# Nanobody design against an HPt domain-containing protein from Roseburia

The target was an HPt domain-containing protein from Roseburia, possibly a single domain of it: MLTHEFEIRKSSVEMERNMTLSECYEEMGADLHEVLRRLKTEERIGKFLKLILKDTNYESLCKALEEKNYEQAFTYIHNLKGLAMNLGLTPLLVPAQELCEELRDGEPERELKPLLDEVAAAYQKVLGIVERLD

The starting nanobody, numbered sequentially like the target, was: QVQLAETGGGLVQPGGARTLSCAASESKRIFDSMGWYRQAPGKPRELVAEITIIGSTKYGDSLKGRFTISRDNAANTVNLQMNNLAPEDTALYYCNARRPRAGEPYDYWGQGTQVTVSS

Computed backbone of the complex, before any changes:
């Protein structure tokens, strides 16, 4: 009868909203093992990951770059890089490190768009995954 | 183009130590992983050590405990500390780096630096 389907659907909805920490790291293309070794518990890692949803460094980076304020842009990308490093977000960390080095000495020596596009794509992917973390 | 430059090779006595260093020619090109492979005469090239940008390490099976890999992301360098060297460690040591990006090579290789452990 239909009552059994209601019970199953309720459980499915709860499962669909939730990703485990391991699933989040796998989908991000990042290594949970090293992060777990450093931060000790999945609960702590999950708590820190969810803080990404409140972080403003990416938005501030974009604003600074639009204003060609490369000194401020360096500060914000350096902060974003540190966040990626602490949480083991390799797909974000690599392009963030490159953008950080390009901006370290002021006005960039090469076109930033390819690097910024990589950072943007990785950052948006991280946000979308973290929003599904239980 | 990115070129990897190895330093630190040479002749060493058994039981001795050496540090190999590798630097990228374009210091702002950051790699997902960097590492070392080696090839002794008559043997296939084998993994010595690999380290990712977040510090995760992997070592060849026969090398655990004697070799330590480390990396400086900002300087874009990788180092291999080799301790208690033995004649079987005699080989050409190659720096390797990986940076999977569209339109670029997946792997980069150095020309190699020779480590010779004399008996």
């Amino acid at each position: 009868m239909l009552t059994h389907e209601f019970e199953i659907r309720k459980s499915s909805v709860e499962m669909e909203r939730n990703m485990t920490l391991s699933e989040c790291y796998e989908e991000m293309g990042a290594d949970l093992h090293e992060v777990l070794r450093r931060l000790k518990t999945e609960e702590r890692i999950g708590k820190f990951l969810k803080l990404i949803l409140k972080d403003t460094n990416y938005e501030s980076l974009c604003k600074a770059l639009e204003e060609k304020n490369y000194e401020q842009a360096f500060t914000y990308i350096h902060n974003l890089k540190g966040l990626a490093m602490n949480l083991g977000l390799t797909p974000l960390l690599v392009p963030a490190q490159e953008l950080c080095e390009e901006l370290r000495d002021g006005e960039p020596e090469r076109e930033l768009k390819p690097l910024l596009d990589e950072v943007a794509a990785a950052y948006q992917k991280v946000l979308g995954i973290v929003e599904r973390l239980d | 183009q990115v070129q990897l430059a190895e330093t630190g090779g040479g002749l060493v006595q058994p039981g001795g130590a050496r540090t190999l260093s590798c630097a990228a020619s374009e210091s702002k090109r950051i790699f997902d992983s960097m590492g070392w492979y080696r090839q002794a005469p008559g043997k296939p090239r084998e993994l010595v050590a690999e380290i990712t940008i977040i510090g995760s390490t992997k070592y060849g099976d026969s090398l655990k405990g004697r070799f330590t890999i480390s990396r400086d992301n900002a300087a874009n360098t990788v180092n291999l500390q080799m301790n208690n060297l033995a004649p079987e460690d005699t080989a050409l040591y190659y720096c390797n780096a990986r940076r999977p990006r569209a339109g670029e090579p997946y792997d980069y290789w150095g020309q190699g630096t020779q480590v010779t452990v004399s008996s």

All structures and outcomes here came from computational prediction, and none was measured in an experiment.

## Charged and polar contacts of the three CDRs

With the starting nanobody as the template (the best design so far), Gly55Ser/Arg99Lys was predicted to be severely damaging. Gly55 in CDR2 had grazed target Glu34 and Arg38, and Arg99 in CDR3 had formed a salt bridge with target Glu98. The variant could not be placed reliably on the target. Lysine may have lacked arginine's reach, or serine may have strained a turn suited to glycine, but the effects could not be separated.

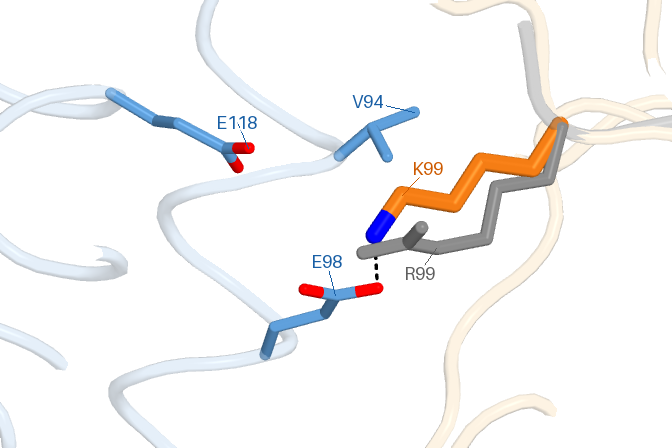
Arg99Lys near target Val94, Glu98 and Glu118, with the old side chain in gray, the new one in orange and target residues in blue. Each close-up shows one of several predicted models, with close polar atoms joined by dashes; the description keeps to bonds found in a majority of the models.

Ser56Asn/Arg101Asp sent computed binding sharply down. In the template, CDR2 Ser56 hydrogen-bonded to target Asp31 and CDR3 Arg101 paired with target Glu118. No dependable complex emerged for the variant. An aspartate facing Glu118 could have turned attraction into repulsion, although the asparagine may also have contributed.

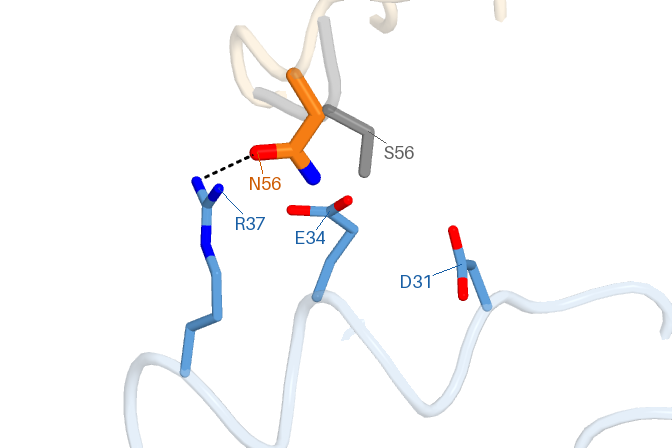
Ser56Asn beside target Asp31, Glu34 and Arg37.

The CDR1 variant Lys28Trp/Arg29Gly was far less likely to bind, by the model. Lys28 had rested against target Glu101 and Glu102 and formed salt bridges with Glu102 and Glu109, while Arg29 sat near the like charge of target Arg110. The variant's position was uncertain. Any relief of that repulsion was plausibly outweighed by a bulky, uncharged ring among the glutamates or by a looser loop.

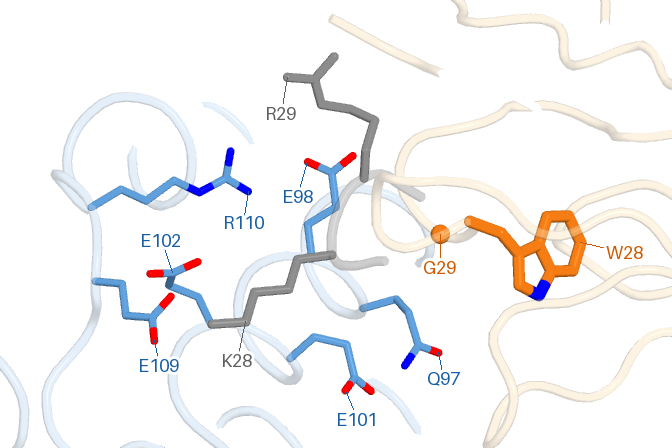
Lys28Trp/Arg29Gly laid onto the template's pose, with target Glu98, Glu101, Glu102, Glu109 and Arg110.

Asp32Asn/Ser56Gly was predicted to be tolerated, with no clear gain, so the template stayed. CDR1 Asp32 had only brushed target Thr90 and Val94, whereas asparagine settled against Val94. Gly56 gave up the hydrogen bond to target Asp31 and just reached Glu34. Elsewhere, binder Arg99 gained contact with Val94 and binder Arg101 paired with target Glu98, while binder Lys28 lost its bridge to Glu102. These shifts may have cancelled out.

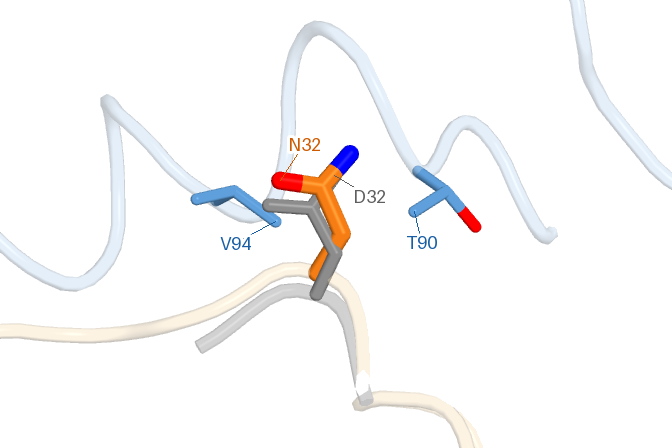
Asp32Asn next to target Thr90 and Val94.

## Hydrophobic contacts of CDR2 and CDR1

With Ile54Arg/Gly55His, the modelled interaction got weaker. CDR2 Ile54 had lain against target Glu34 and Gly88 and made a backbone hydrogen bond to Arg38, with binder Gly55 at the edge of that contact. The variant had no trustworthy placement. Two large polar side chains may have crowded the site, and the new arginine may have been repelled by Arg38.

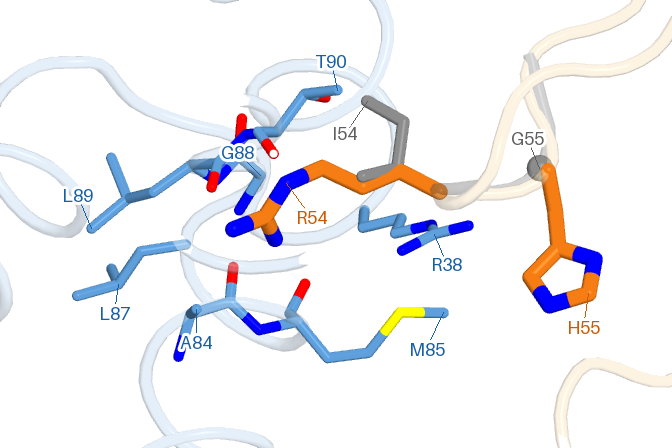
Ile54Arg/Gly55His superimposed on the template's pose, with target Arg38, Met85, Gly88 and Thr90.

Ile54Val/Arg101Gly underperformed in silico. It shortened the side chain lying against target Glu34 and Gly88 and removed the one that bridged to target Glu118, and the prediction did not settle on a complex. Valine may have filled its site too poorly, but this pair alone could not show which substitution was responsible.

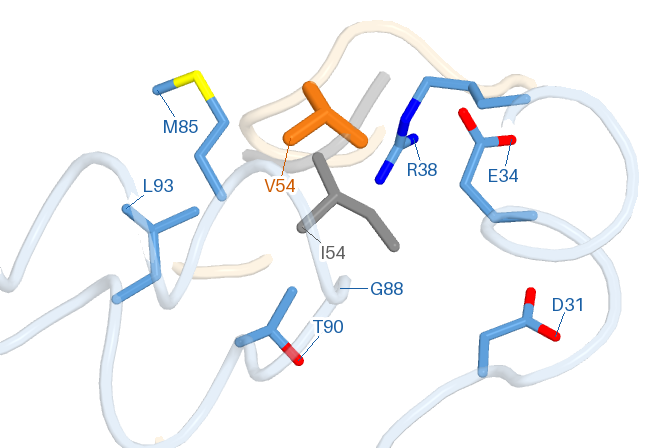
Ile54Val among target Glu34, Arg38, Met85, Gly88 and Leu93.

Ile30Val/Ile54Leu was predicted to be advantageous and became the template. In CDR1, Val30 kept isoleucine's contacts with target Val94, Gln97 and Glu98, including the backbone hydrogen bond to Glu98. Leu54 lost the backbone bond to target Arg38 but reached Met85 and Leu93 as well as Glu34 and Gly88. Binder Arg29 also gained a salt bridge with Glu98, and binder Thr52 and Ser56 gained hydrogen bonds to target Glu34 and Arg37, respectively. Leucine branches farther from the backbone than isoleucine, which may have suited this hydrophobic patch, though neither substitution was tested alone.

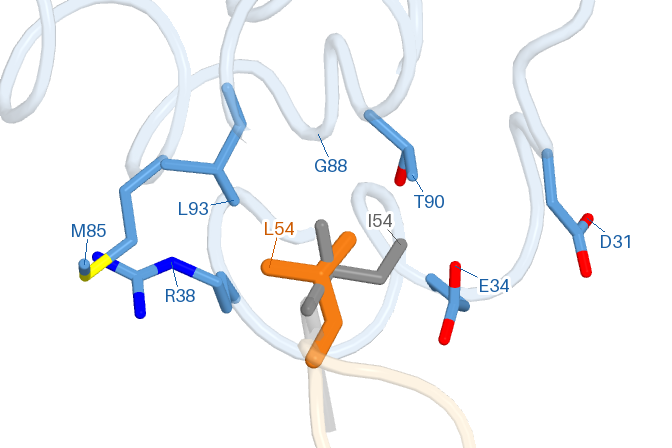
Ile54Leu with target Glu34, Arg38, Met85, Gly88 and Leu93.

## CDR3 and the edges of the interface

On the new template, Arg101Gly alone made computed binding go up, and it was carried forward. The salt bridge to target Glu118 disappeared and glycine made no lasting contact, but neighboring binder Pro100 came to rest on target Pro91. A more flexible CDR3 may have been worth more than an exposed ion pair. This also cast suspicion on valine in the earlier Ile54Val/Arg101Gly variant, although the templates differed.

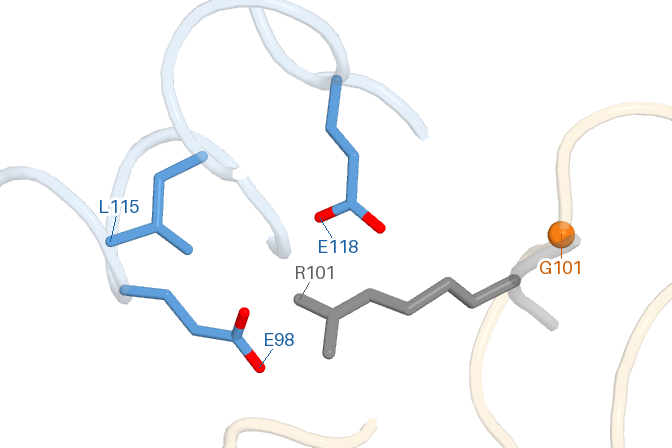
Arg101Gly near target Glu98, Leu115 and Glu118.

Ser56Gly left the modelled interaction about as strong as before and was not adopted. In this template, CDR2 Ser56 lay against target Glu34 and hydrogen-bonded to it. Glycine offered a backbone hydrogen bond to the same residue, which probably made the serine side chain dispensable.

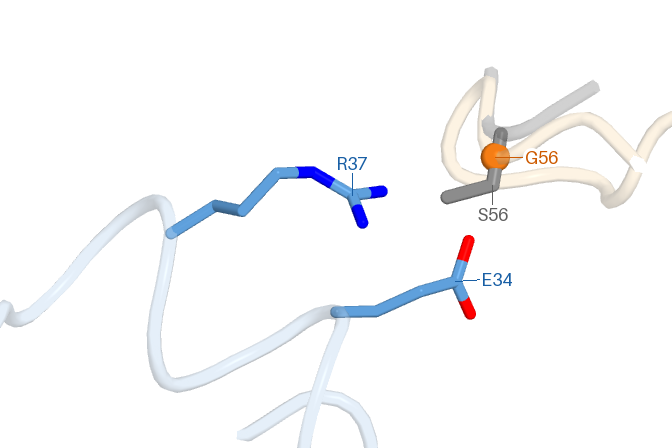
Ser56Gly beside target Glu34 and Arg37.

Asp32Lys/Pro100Gly outperformed the template in silico and replaced it. Lys32, like the aspartate, only skimmed target Thr90 and Val94, while Gly100 gave up proline's contacts with target Pro91 and Val94. Binder Lys28 gained contact with target Glu101, and binder Leu54 lost contact with Thr90. These contacts did not explain the gain. A positive charge may have suited the acidic target helix near CDR1, or another glycine may have let CDR3 relax.

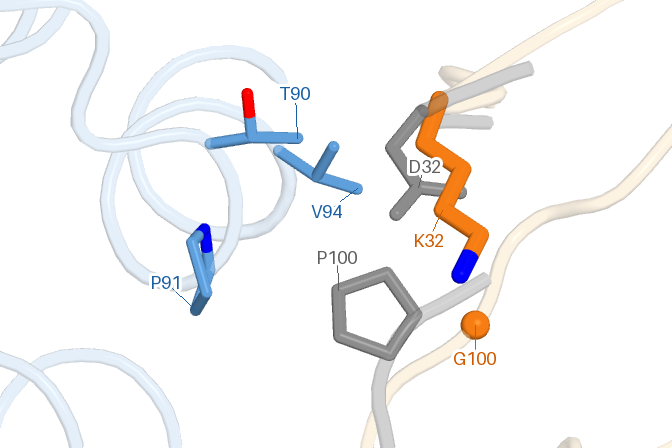
Asp32Lys/Pro100Gly with target Thr90, Pro91 and Val94.

Arg99Leu made the modelled interaction much weaker. By this stage, CDR3 Arg99 lay across target Val94 and formed salt bridges with both Glu98 and Glu118. With leucine, the nanobody had no reliable position on the target. This single substitution showed how much the prediction depended on Arg99, presumably because leucine could supply nonpolar surface but could not engage the glutamates.

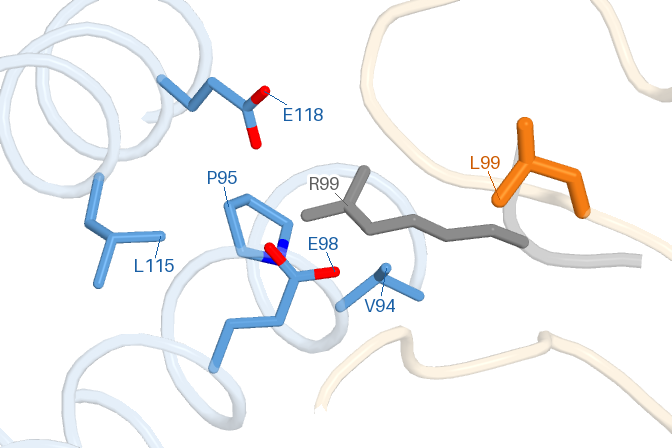
Arg99Leu facing target Val94, Pro95, Glu98, Leu115 and Glu118.

## CDR1 and CDR2 along the target helices

Val30Tyr/Ile53Met was less likely to bind, by the model. Tyr30 kept valine's contacts with target Gln97 and Glu98, including the backbone hydrogen bond, but exchanged Val94 for Glu101. In CDR2, Met53 added target Val94 and Gln97 to isoleucine's contact with Leu93, and binder Lys32 moved against target Thr90. The broader contact did not help. The ring may have been too large for valine's place beside Val94, though methionine could have shared the blame.

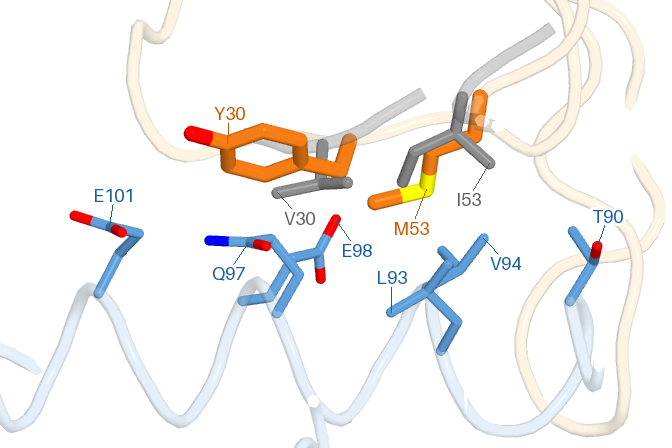
Val30Tyr/Ile53Met along target Leu93, Val94, Gln97, Glu98 and Glu101.

For Val30Phe/Lys32Asn, computed binding went down. Phe30 behaved like tyrosine, keeping the backbone bond to target Glu98 while leaving Val94 for Glu101. Asn32 stayed as loosely associated with target Thr90 and Val94 as lysine had been, and binder Leu54 regained Thr90. The repeated shift suggested that aromatic rings fitted position 30 poorly, but the lost positive charge was another possible cause.

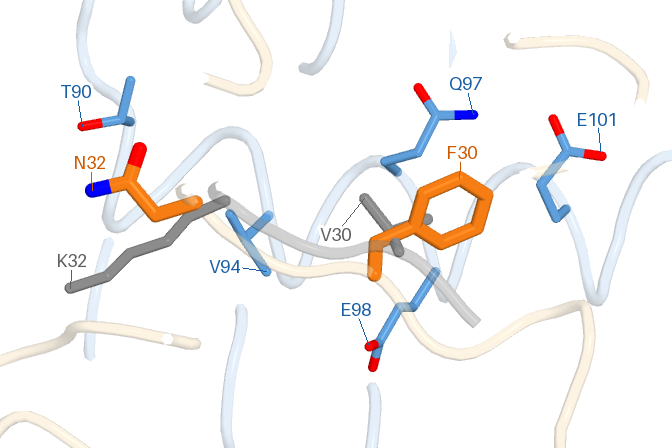
Val30Phe/Lys32Asn with target Thr90, Val94, Gln97, Glu98 and Glu101.

Ser56Lys was predicted to be damaging. The template's serine hydrogen-bonded to target Glu34 and Arg37. Lysine still leaned on Glu34 but replaced those bonds with a salt bridge to target Asp31, while binder Lys32 picked up target Thr90. Since glycine had been tolerated here, the likelier problem was a long, positive side chain near Arg37, more than the loss of the hydroxyl itself.

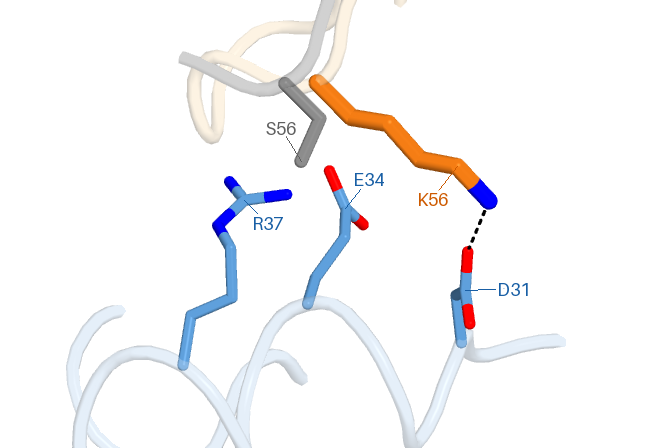
Ser56Lys near target Asp31, Glu34 and Arg37.

Val30Ile/Lys32Glu underperformed by a wide margin in silico. Ile30 reproduced valine's contacts, Glu32 sat more closely against target Thr90 than lysine had, and binder Ile53 gained target Val94. Nothing in these contacts accounted for the drop. Because restoring isoleucine was a conservative change, the more plausible cause was repulsion between Glu32 and the acidic target surface, although it was not tested separately.

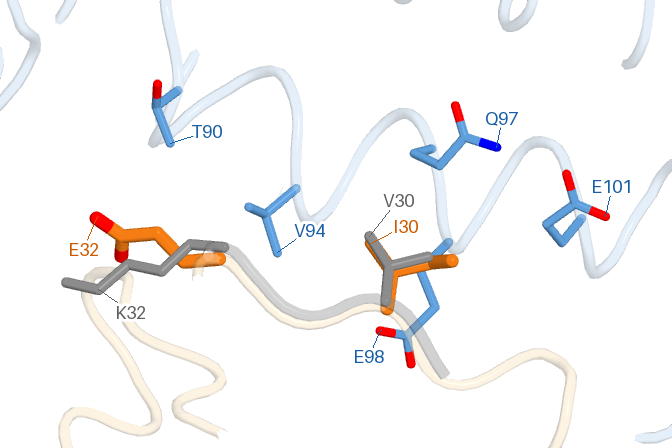
Val30Ile/Lys32Glu beside target Thr90, Val94, Gln97, Glu98 and Glu101.

Lys32Arg/Ile53Leu left computed binding essentially unchanged, and the template was retained. Arg32 rested on target Thr90, which lysine had only grazed, and Leu53 met target Leu93 just as isoleucine had. Preserving positive charge at one position and aliphatic bulk at the other appeared to be enough.

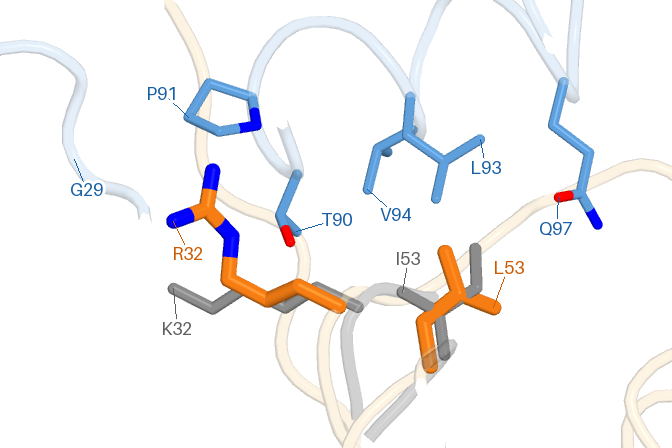
Lys32Arg/Ile53Leu with target Thr90, Pro91, Leu93, Val94 and Gln97.

With Phe31Leu in CDR1, the modelled interaction got weaker. Phe31 had made only glancing contact with target Val94, and leucine made none that persisted. The effects spread, as binder Lys28, Ile53 and Leu54 lost their respective contacts with target Glu101, Leu93 and Met85. Leu54 gained target Thr90, and binder Ala102 and Gly103 formed backbone hydrogen bonds to target Glu118, but these did not compensate. The phenylalanine ring probably supported the loops from within the nanobody.

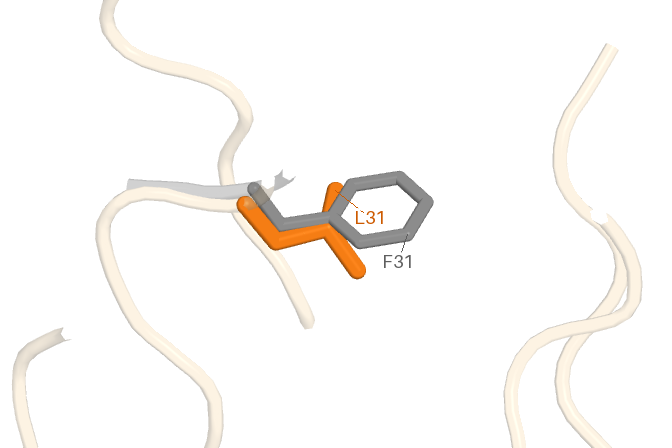
Phe31Leu, with no target residue close enough to be drawn.

## The interface as a whole

The best design carried Ile30Val/Asp32Lys/Ile54Leu/Pro100Gly/Arg101Gly. It far outperformed the starting nanobody in silico, and its interface was predicted with confidence.

Its sequence was: QVQLAETGGGLVQPGGARTLSCAASESKRVFKSMGWYRQAPGKPRELVAEITILGSTKYGDSLKGRFTISRDNAANTVNLQMNNLAPEDTALYYCNARRGGAGEPYDYWGQGTQVTVSS

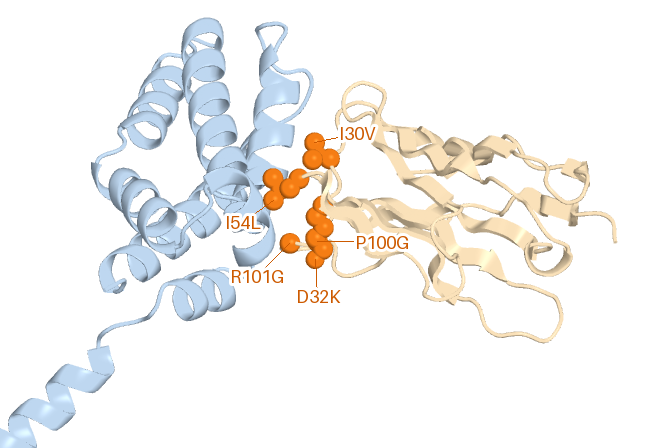
The final complex, with the target in pale blue, the binder in pale orange and the side chains that differ from the start as orange spheres.

The predictions favored positive side chains facing the target's glutamates. Binder Arg99 bridged Glu98 and Glu118, Lys28 paired with Glu109, and Arg29 paired with Glu98. Lysine or arginine also appeared to suit binder position 32, although it was only ever changed alongside another position. Positive charge did not help everywhere: glycine was preferred to arginine at binder position 101, and the best design also had glycine at 100.

For the nonpolar contacts, the predictions favored moderately sized aliphatic residues: valine at 30 against target Val94, isoleucine or leucine at 53 against Leu93, and leucine at 54 reaching Met85 and Leu93. They also favored keeping binder Phe31, probably as a support for these loops, and a small residue, serine or glycine, at 56, which hydrogen-bonded to target Glu34 as binder Thr52 did.

On the evidence of single substitutions, the changes to avoid were leucine at binder position 99 or 31 and lysine at 56. Less certainly, because they came in pairs, the predictions also disfavored acidic residues at 32 or 101, aromatic rings at 30, valine at 54, bulky polar residues at 54 and 55, and removal of the positive charges at 28 and 29.